# Fitting a minibinder to an acetyltransferase surface

A surface built from small side chains, exposed backbone and scattered hydrophobic groups poses a problem of fit: a binder has to cover the nonpolar atoms without crowding them or leaving buried polar groups unpaired. Here that surface belonged to the [ribosomal protein bS18]-alanine N-acetyltransferase of Acetobacter, and the binder was an 89-residue miniprotein.

Target sequence: MEILPVSAPHGGLLAALHAASFPPADQWDEDAMQSLLSSPGVAAAVGVKDGTPAGFIMIRSVAGEAEILTLCVVPFFRRQGVAQALLAWALLTAQTDQVEQMFLEVSVLNAGAKTLYEKAGFAKAGLRRSYYPDGSDALVLSKRLDD

Starting binder: MSFFELMKKSGFSAEELNRLFEENRERIEEFAREHGIELSENNFPKVYPLSKDGGLVAVPPAFLPEEREKRRAFLEFLKEILEEALRAQ

A model of the two together, with the target as the first chain:
Amino acid sequence: MEILPVSAPHGGLLAALHAASFPPADQWDEDAMQSLLSSPGVAAAVGVKDGTPAGFIMIRSVAGEAEILTLCVVPFFRRQGVAQALLAWALLTAQTDQVEQMFLEVSVLNAGAKTLYEKAGFAKAGLRRSYYPDGSDALVLSKRLDD
Amino acid sequence: MSFFELMKKSGFSAEELNRLFEENRERIEEFAREHGIELSENNFPKVYPLSKDGGLVAVPPAFLPEEREKRRAFLEFLKEILEEALRAQ
Repeated sequence: MEILPVSAPHGGLLAALHAASFPPADQWDEDAMQSLLSSPGVAAAVGVKDGTPAGFIMIRSVAGEAEILTLCVVPFFRRQGVAQALLAWALLTAQTDQVEQMFLEVSVLNAGAKTLYEKAGFAKAGLRRSYYPDGSDALVLSKRLDD
Repeated sequence: MSFFELMKKSGFSAEELNRLFEENRERIEEFAREHGIELSENNFPKVYPLSKDGGLVAVPPAFLPEEREKRRAFLEFLKEILEEALRAQ
């Protein structure tokens, strides 16, 4: 499996992966992806398995902190190590860029994502009540990168 | 040889492959309809250059069906289109 950095010309690819990974109400379109990819501090990569894009991760780094903006794996490739490989790329990229700490928000209802991040060394940093449109809370997770 | 392996060995650029898929749009859409494969504008076959040497191209999986047999059939059909183009050189 290959993890390949992407940029603004790949906005359509990321939109297609996002549409395959999330319900319509949560999907980001090509214009949104291109805008994010052109924003300062944003980095993204695609996981490619057997010549097929399987998912992507996008992070944003500002002032020594990074945030995971999204991480998705299309259903066909789930539970095959794609998310773990993408997350490893993001951690290494942030660390190489002198990021001291990485954050993310995840629904308290998403046990699979919580497990993924905990195994990667993220720990609970907070809770944001009624964060998502459906009224669910967001768990805030963080990991120190400046060891 | 898989579709992805043939695509890499073809020598076609991403732009040339995308043109090939657009030239064959009606065939691809008809094949998809005949096999119960849903296509939309954001999941139609498209190839992106993802490496420094321009050699890696990827078809977004959003238009690849989750059912294993439909996926195999669709990739074999795209391979046939590519093989036809190679023979025409």

All structures and binding effects described here were computed predictions, and none was measured. Each mutant was made from the best design so far, called the incumbent, and compared with it.

## The binder's strands and their surroundings

The first mutant, I37F+Y48V, came out behind the starting design in the prediction. It put an aromatic ring into a binder loop and removed one from the first strand. Neither design could be placed reliably on the target, so contacts could not explain the difference.

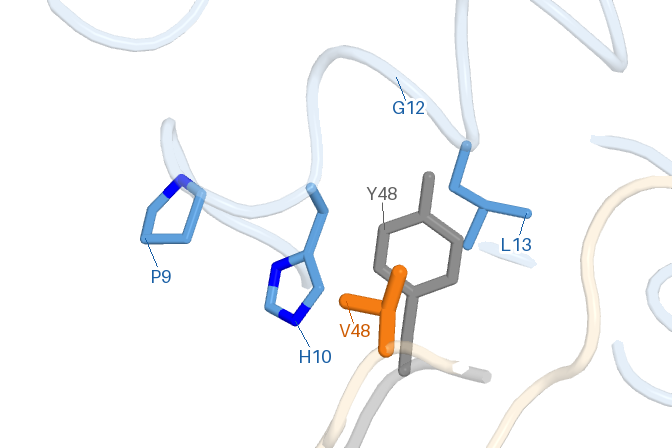
Y48V is shown near target His10, Gly12 and Leu13, with the old side chain gray, the new one orange and target residues blue. Dashes in these pictures mark polar contacts in a single prediction; the text counts only contacts that most of the models share.

With A58L+R68K, predicted affinity increased, and this mutant became the incumbent. A defined pose emerged, in which Leu58 on the binder's second strand grazed target Gly51, Thr52 and Pro53, while Lys68 in its third helix lay against target Phe76. Both leucine and the hydrocarbon stem of lysine can cover nonpolar surface, but their contributions could not be separated.

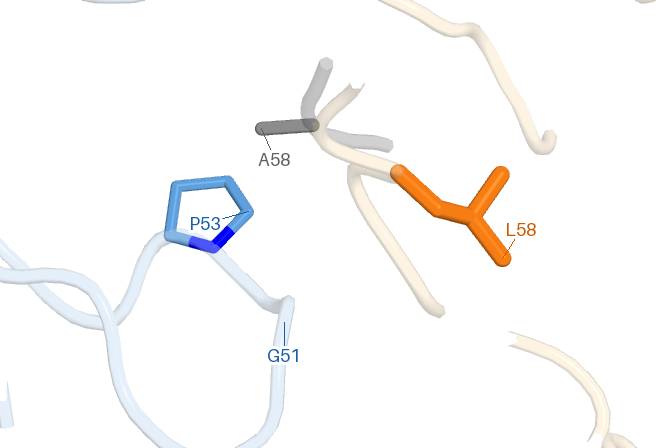
A58L is shown beside target Gly51 and Pro53.

## The first strand and the binder's loops

L50W sharply decreased predicted affinity. Leu50, on the binder's first strand, had rested against target Leu4 and His10, whereas the tryptophan mutant had no dependable pose. The fused rings were probably too bulky for the space available.

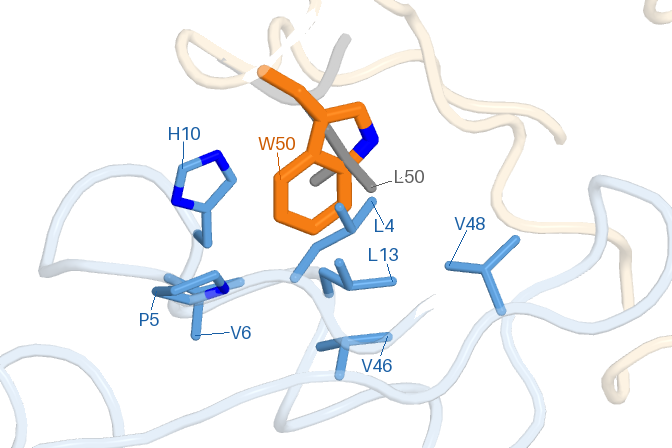
L50W appears among target residues including Leu4, Val6, His10 and Leu13.

Y48V+P65L fell far behind in the prediction. Binder Tyr48 had covered target Gly12 and Leu13, and Pro65, in a binder loop, had met target Pro75 and Phe76. The mutant's placement became uncertain, which could have reflected the loss of tyrosine's broad ring, of proline's backbone restraint, or of both.

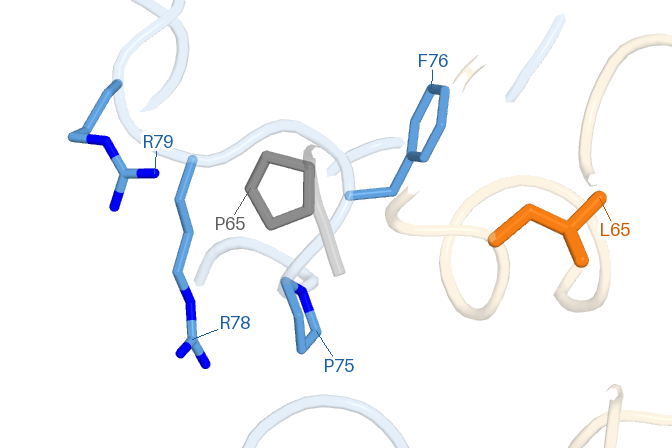
P65L is laid onto the earlier design's pose near target Pro75 and Phe76.

For N42W+K52F+D53Y, predicted affinity decreased steeply. Of these binder loop residues, Asn42 had touched target Ala19, while Lys52 and Asp53 had no consistent partner on the target. Making all three aromatic left no reliable pose, suggesting that extra nonpolar surface was of little use without a matching place to bury it.

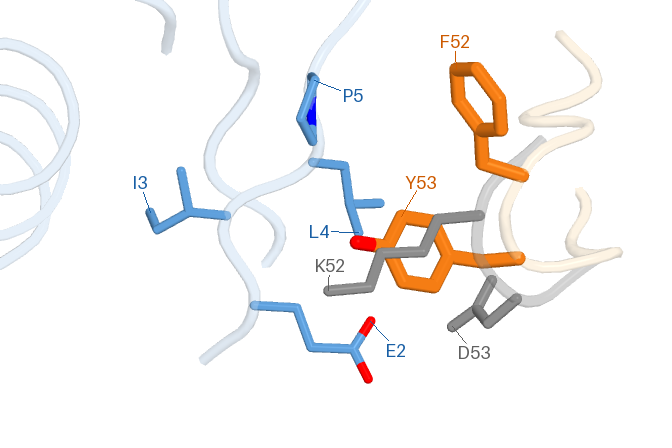
K52F and D53Y are drawn with target Glu2, Ile3, Leu4 and Pro5.

L50F+P60V+L64R came out far ahead in the prediction and became the incumbent. Binder Phe50 kept leucine's contacts with target Leu4 and His10 and also reached Val6, Leu13 and Val46. The binder's loop positions kept their partners, with Val60 against target Thr52 and Arg64 just brushing target Phe76.

Elsewhere, binder Val57 gained contact with target Val48, and binder Leu58 formed a backbone-to-backbone hydrogen bond with target Gly51, although binder Arg71 lost contact with target Phe77. Phenylalanine plausibly filled a space that leucine underfilled and tryptophan overfilled, but no mutant isolated its share of the gain.

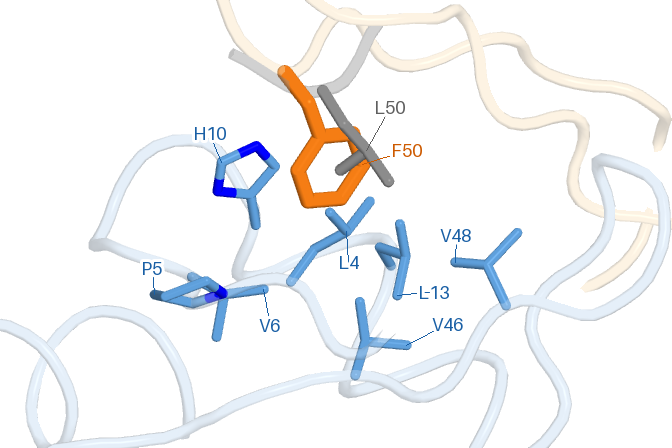
L50F is shown with target Leu4, Val6, His10, Leu13 and Val46.

## The two strands and the target surface opposite them

A large decrease in predicted affinity followed F50H+L58I+A62L. In the incumbent, Phe50 had occupied the target's hydrophobic patch, the Leu58 backbone had bonded to target Gly51, and Ala62 had touched target Ala20. The mutant could not be positioned with confidence. Histidine may have been too polar for the patch, though either of the other replacements could also have done harm.

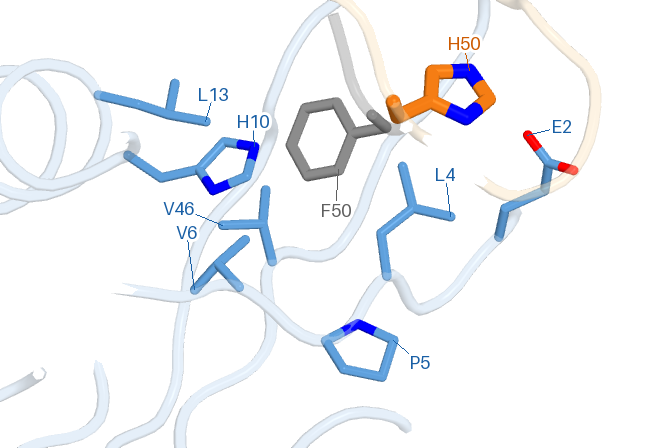
F50H is drawn near target Leu4, Val6, His10, Leu13 and Val46.

V57I finished far behind in the prediction. On the binder's second strand, isoleucine met target Val48, Thr52 and Pro53, just as valine had, so the contacts did not explain the loss. One possibility was that an already snug fit left no room for another methylene group.

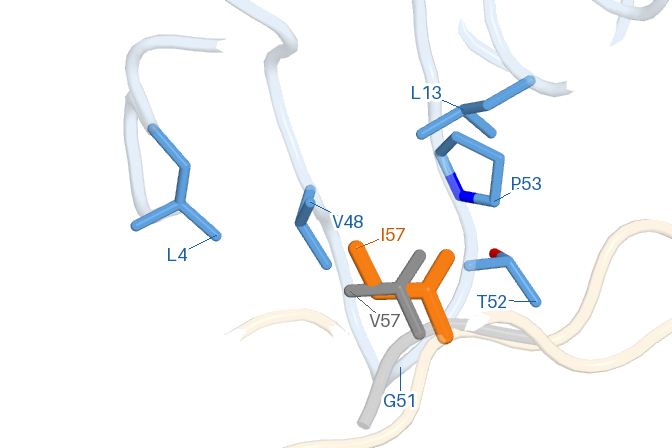
V57I appears beside target Val48, Thr52 and Pro53.

Predicted affinity decreased greatly with V59I+R64W+R71S. Binder Val59 had only skimmed target Leu13, Ala16 and Pro53, as binder Arg64 had target Phe76. Arg71, in the binder's third helix, had been more engaged, hydrogen bonding to target Thr52 and leaning on Phe76. Serine was probably too short to do both, although added bulk at the other two positions might also have explained why no clear pose remained.

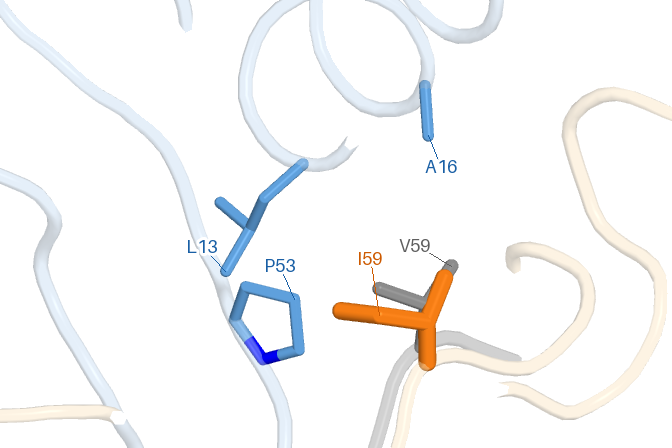
V59I is overlaid on the earlier design's pose with target Leu13, Ala16 and Pro53.

The prediction put F50S+L58H far behind the incumbent, without a trustworthy pose. Serine removed the binder ring that had spanned the patch around target Leu4, Val6 and Leu13, a likely cost. Histidine at binder position 58 could in principle have kept the backbone bond to target Gly51, but a new side chain can also shift a strand, so its part remained unclear.

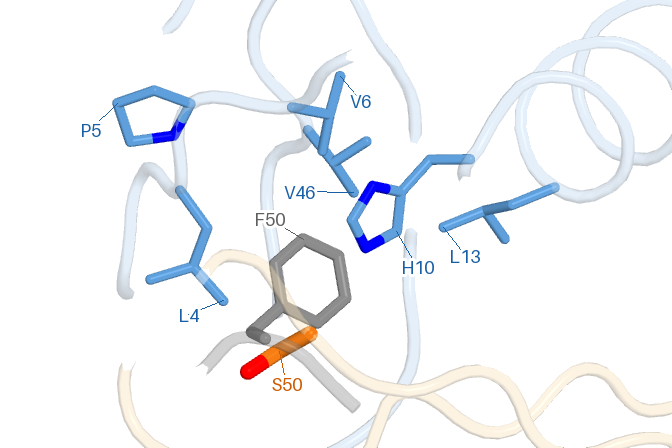
F50S is shown facing target Leu4, Val6, His10, Leu13 and Val46.

V57I+L58N decreased predicted affinity. Binder Ile57 lost valine's contact with target Val48 and only grazed Gly51, Thr52 and Pro53. Binder Asn58 lay lightly against target Ala16, and the backbone bond to target Gly51 was gone. Binder Phe4 and Phe50 also parted from target Asp50 and Val46, respectively, suggesting that the binder had shifted as a whole. These contacts did not explain why the penalty was smaller than for V57I alone.

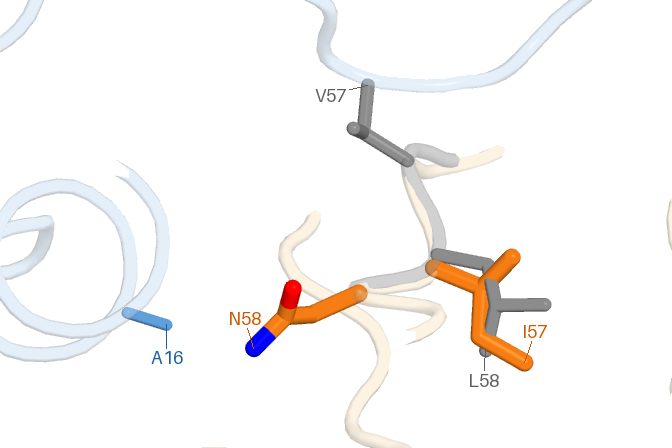
V57I+L58N is shown with target Ala16, the old binder laid onto the new pose.

Y48L came out far behind in the prediction. Binder Tyr48 had lain across target His10, Gly12 and Leu13 and hydrogen bonded to the Leu13 backbone, whereas leucine gave no settled pose. Glycine leaves a flat surface that suits an aromatic ring, and leucine offers neither a ring nor a side-chain hydrogen bond. This single replacement suggested that one or both features mattered, in keeping with the two earlier mutants that carried valine here.

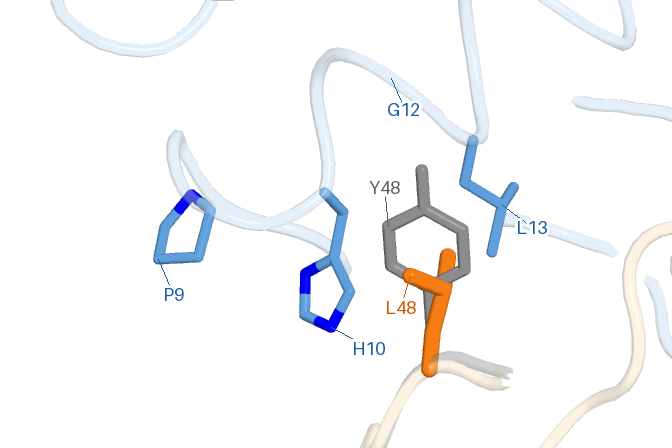
Y48L is superimposed on the earlier design's pose beside target Pro9, His10, Gly12 and Leu13.

## From the second strand to the third helix

A62N produced a large increase in predicted affinity and was carried forward. In this binder loop, asparagine touched target Ala20 as alanine had, while binder Pro65 lost its contact with target Phe76. The contacts therefore did not account for the gain. A small polar side chain may have suited the loop's conformation or a partly exposed position.

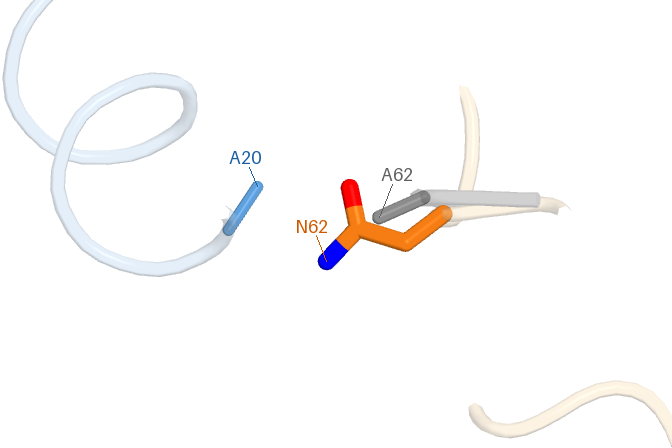
A62N is drawn next to target Ala20.

Against this new incumbent, P65G+R71A trailed by a wide margin in the prediction. Binder Pro65 had met target Pro75, and binder Arg71 had linked target Thr52 and Phe76. Without these side chains, the binder had no reliable placement. Glycine could have loosened the loop and alanine lacked arginine's reach, so either might have been responsible.

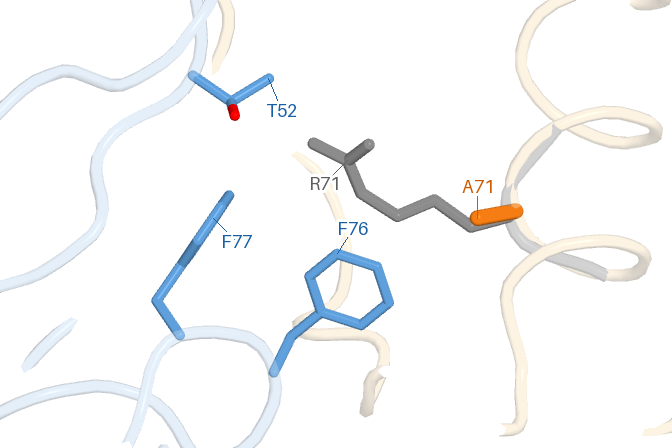
R71A is laid onto the earlier design's pose near target Thr52, Phe76 and Phe77.

With N62F, predicted affinity decreased. Where asparagine had touched only target Ala20, phenylalanine also reached Ala16, Leu17, Pro53 and Val74, and binder Pro65 regained target Phe76. However, binder Val59, Val60 and Phe63 lost their packing against target Leu13, Thr52 and Phe76, respectively. The ring seemed to gain its contacts at its neighbours' expense, a reason to judge any replacement across the whole interface.

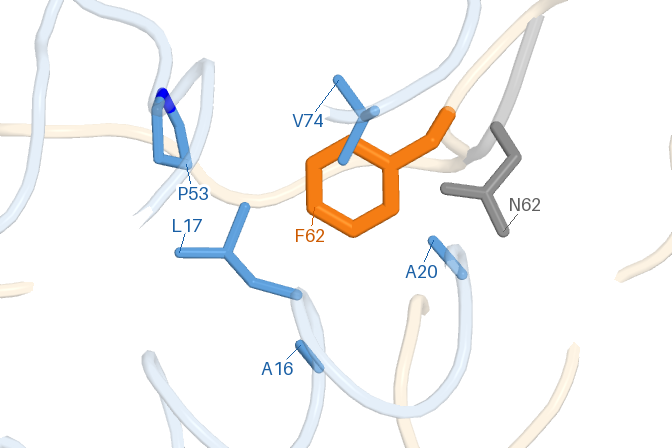
N62F appears with target Ala16, Leu17, Ala20, Pro53 and Val74.

V57R+R71Q ended far behind in the prediction, with no well-defined pose. Binder Val57 had fitted against target Val48, Thr52 and Pro53, a setting that probably suited a long, charged side chain poorly. Replacing binder Arg71 with the shorter glutamine may also have disrupted its contacts with target Thr52 and Phe76.

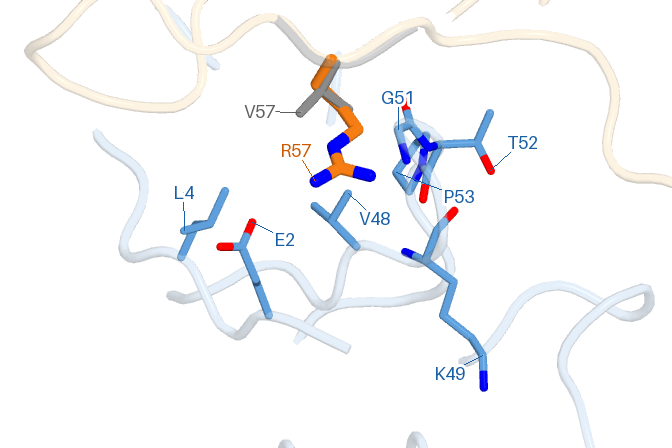
V57R is overlaid on the earlier design's pose near target Val48, Lys49, Thr52 and Pro53.

## The whole interface

The best design overall carried L50F+A58L+P60V+A62N+L64R+R68K. It came out far ahead of the starting binder in the prediction, and its interface was modelled with confidence.

Final binder: MSFFELMKKSGFSAEELNRLFEENRERIEEFAREHGIELSENNFPKVYPFSKDGGLVLVVPNFRPEEKEKRRAFLEFLKEILEEALRAQ

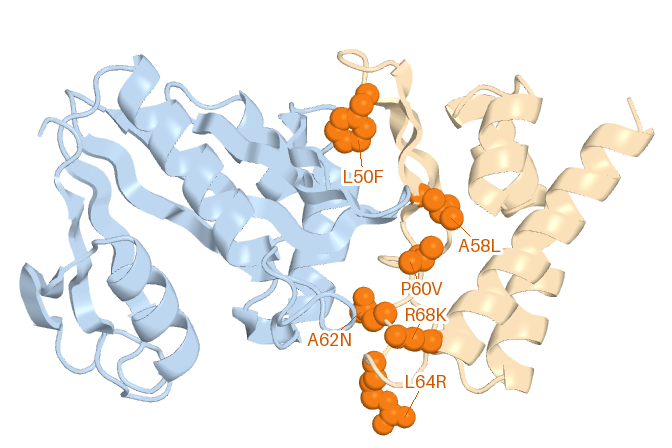
The final complex is shown with the target pale blue, the binder pale orange and the side chains that differ from the start as orange spheres.

On the binder's first strand, the predictions favored two aromatic residues with different roles. Tyr48 supplied a flat ring over target Gly12 and a hydrogen bond to the target's Leu13 backbone. Phe50 supplied a nonpolar ring of moderate size for target Leu4, Val6, His10, Leu13 and Val46. On the second strand, they favored a compact valine at position 57, against target Val48, Thr52 and Pro53, and a leucine at 58 whose backbone paired with target Gly51.

Further along the binder, the favored design held Val59 against target Leu13, Val60 against target Thr52 and the small, polar Asn62 beside target Ala20. Binder Phe63, Lys68 and Arg71 gathered around target Phe76, with binder Pro65 on target Pro75. Arg71 also hydrogen bonded to target Thr52, and every mutant lacking it fell far behind in the prediction, although each carried other replacements too.

The clearest things to avoid, because they were tested singly, were leucine at binder position 48, tryptophan at 50, isoleucine at 57 and phenylalanine in place of Asn62. Combined replacements argued less directly against polar residues at 50, a charge at 57, removal of Pro65 and a set of aromatic rings at loop positions 42, 52 and 53. Overall, the predictions favored side chains sized to each patch of the target, with the surrounding packing and hydrogen bonds preserved.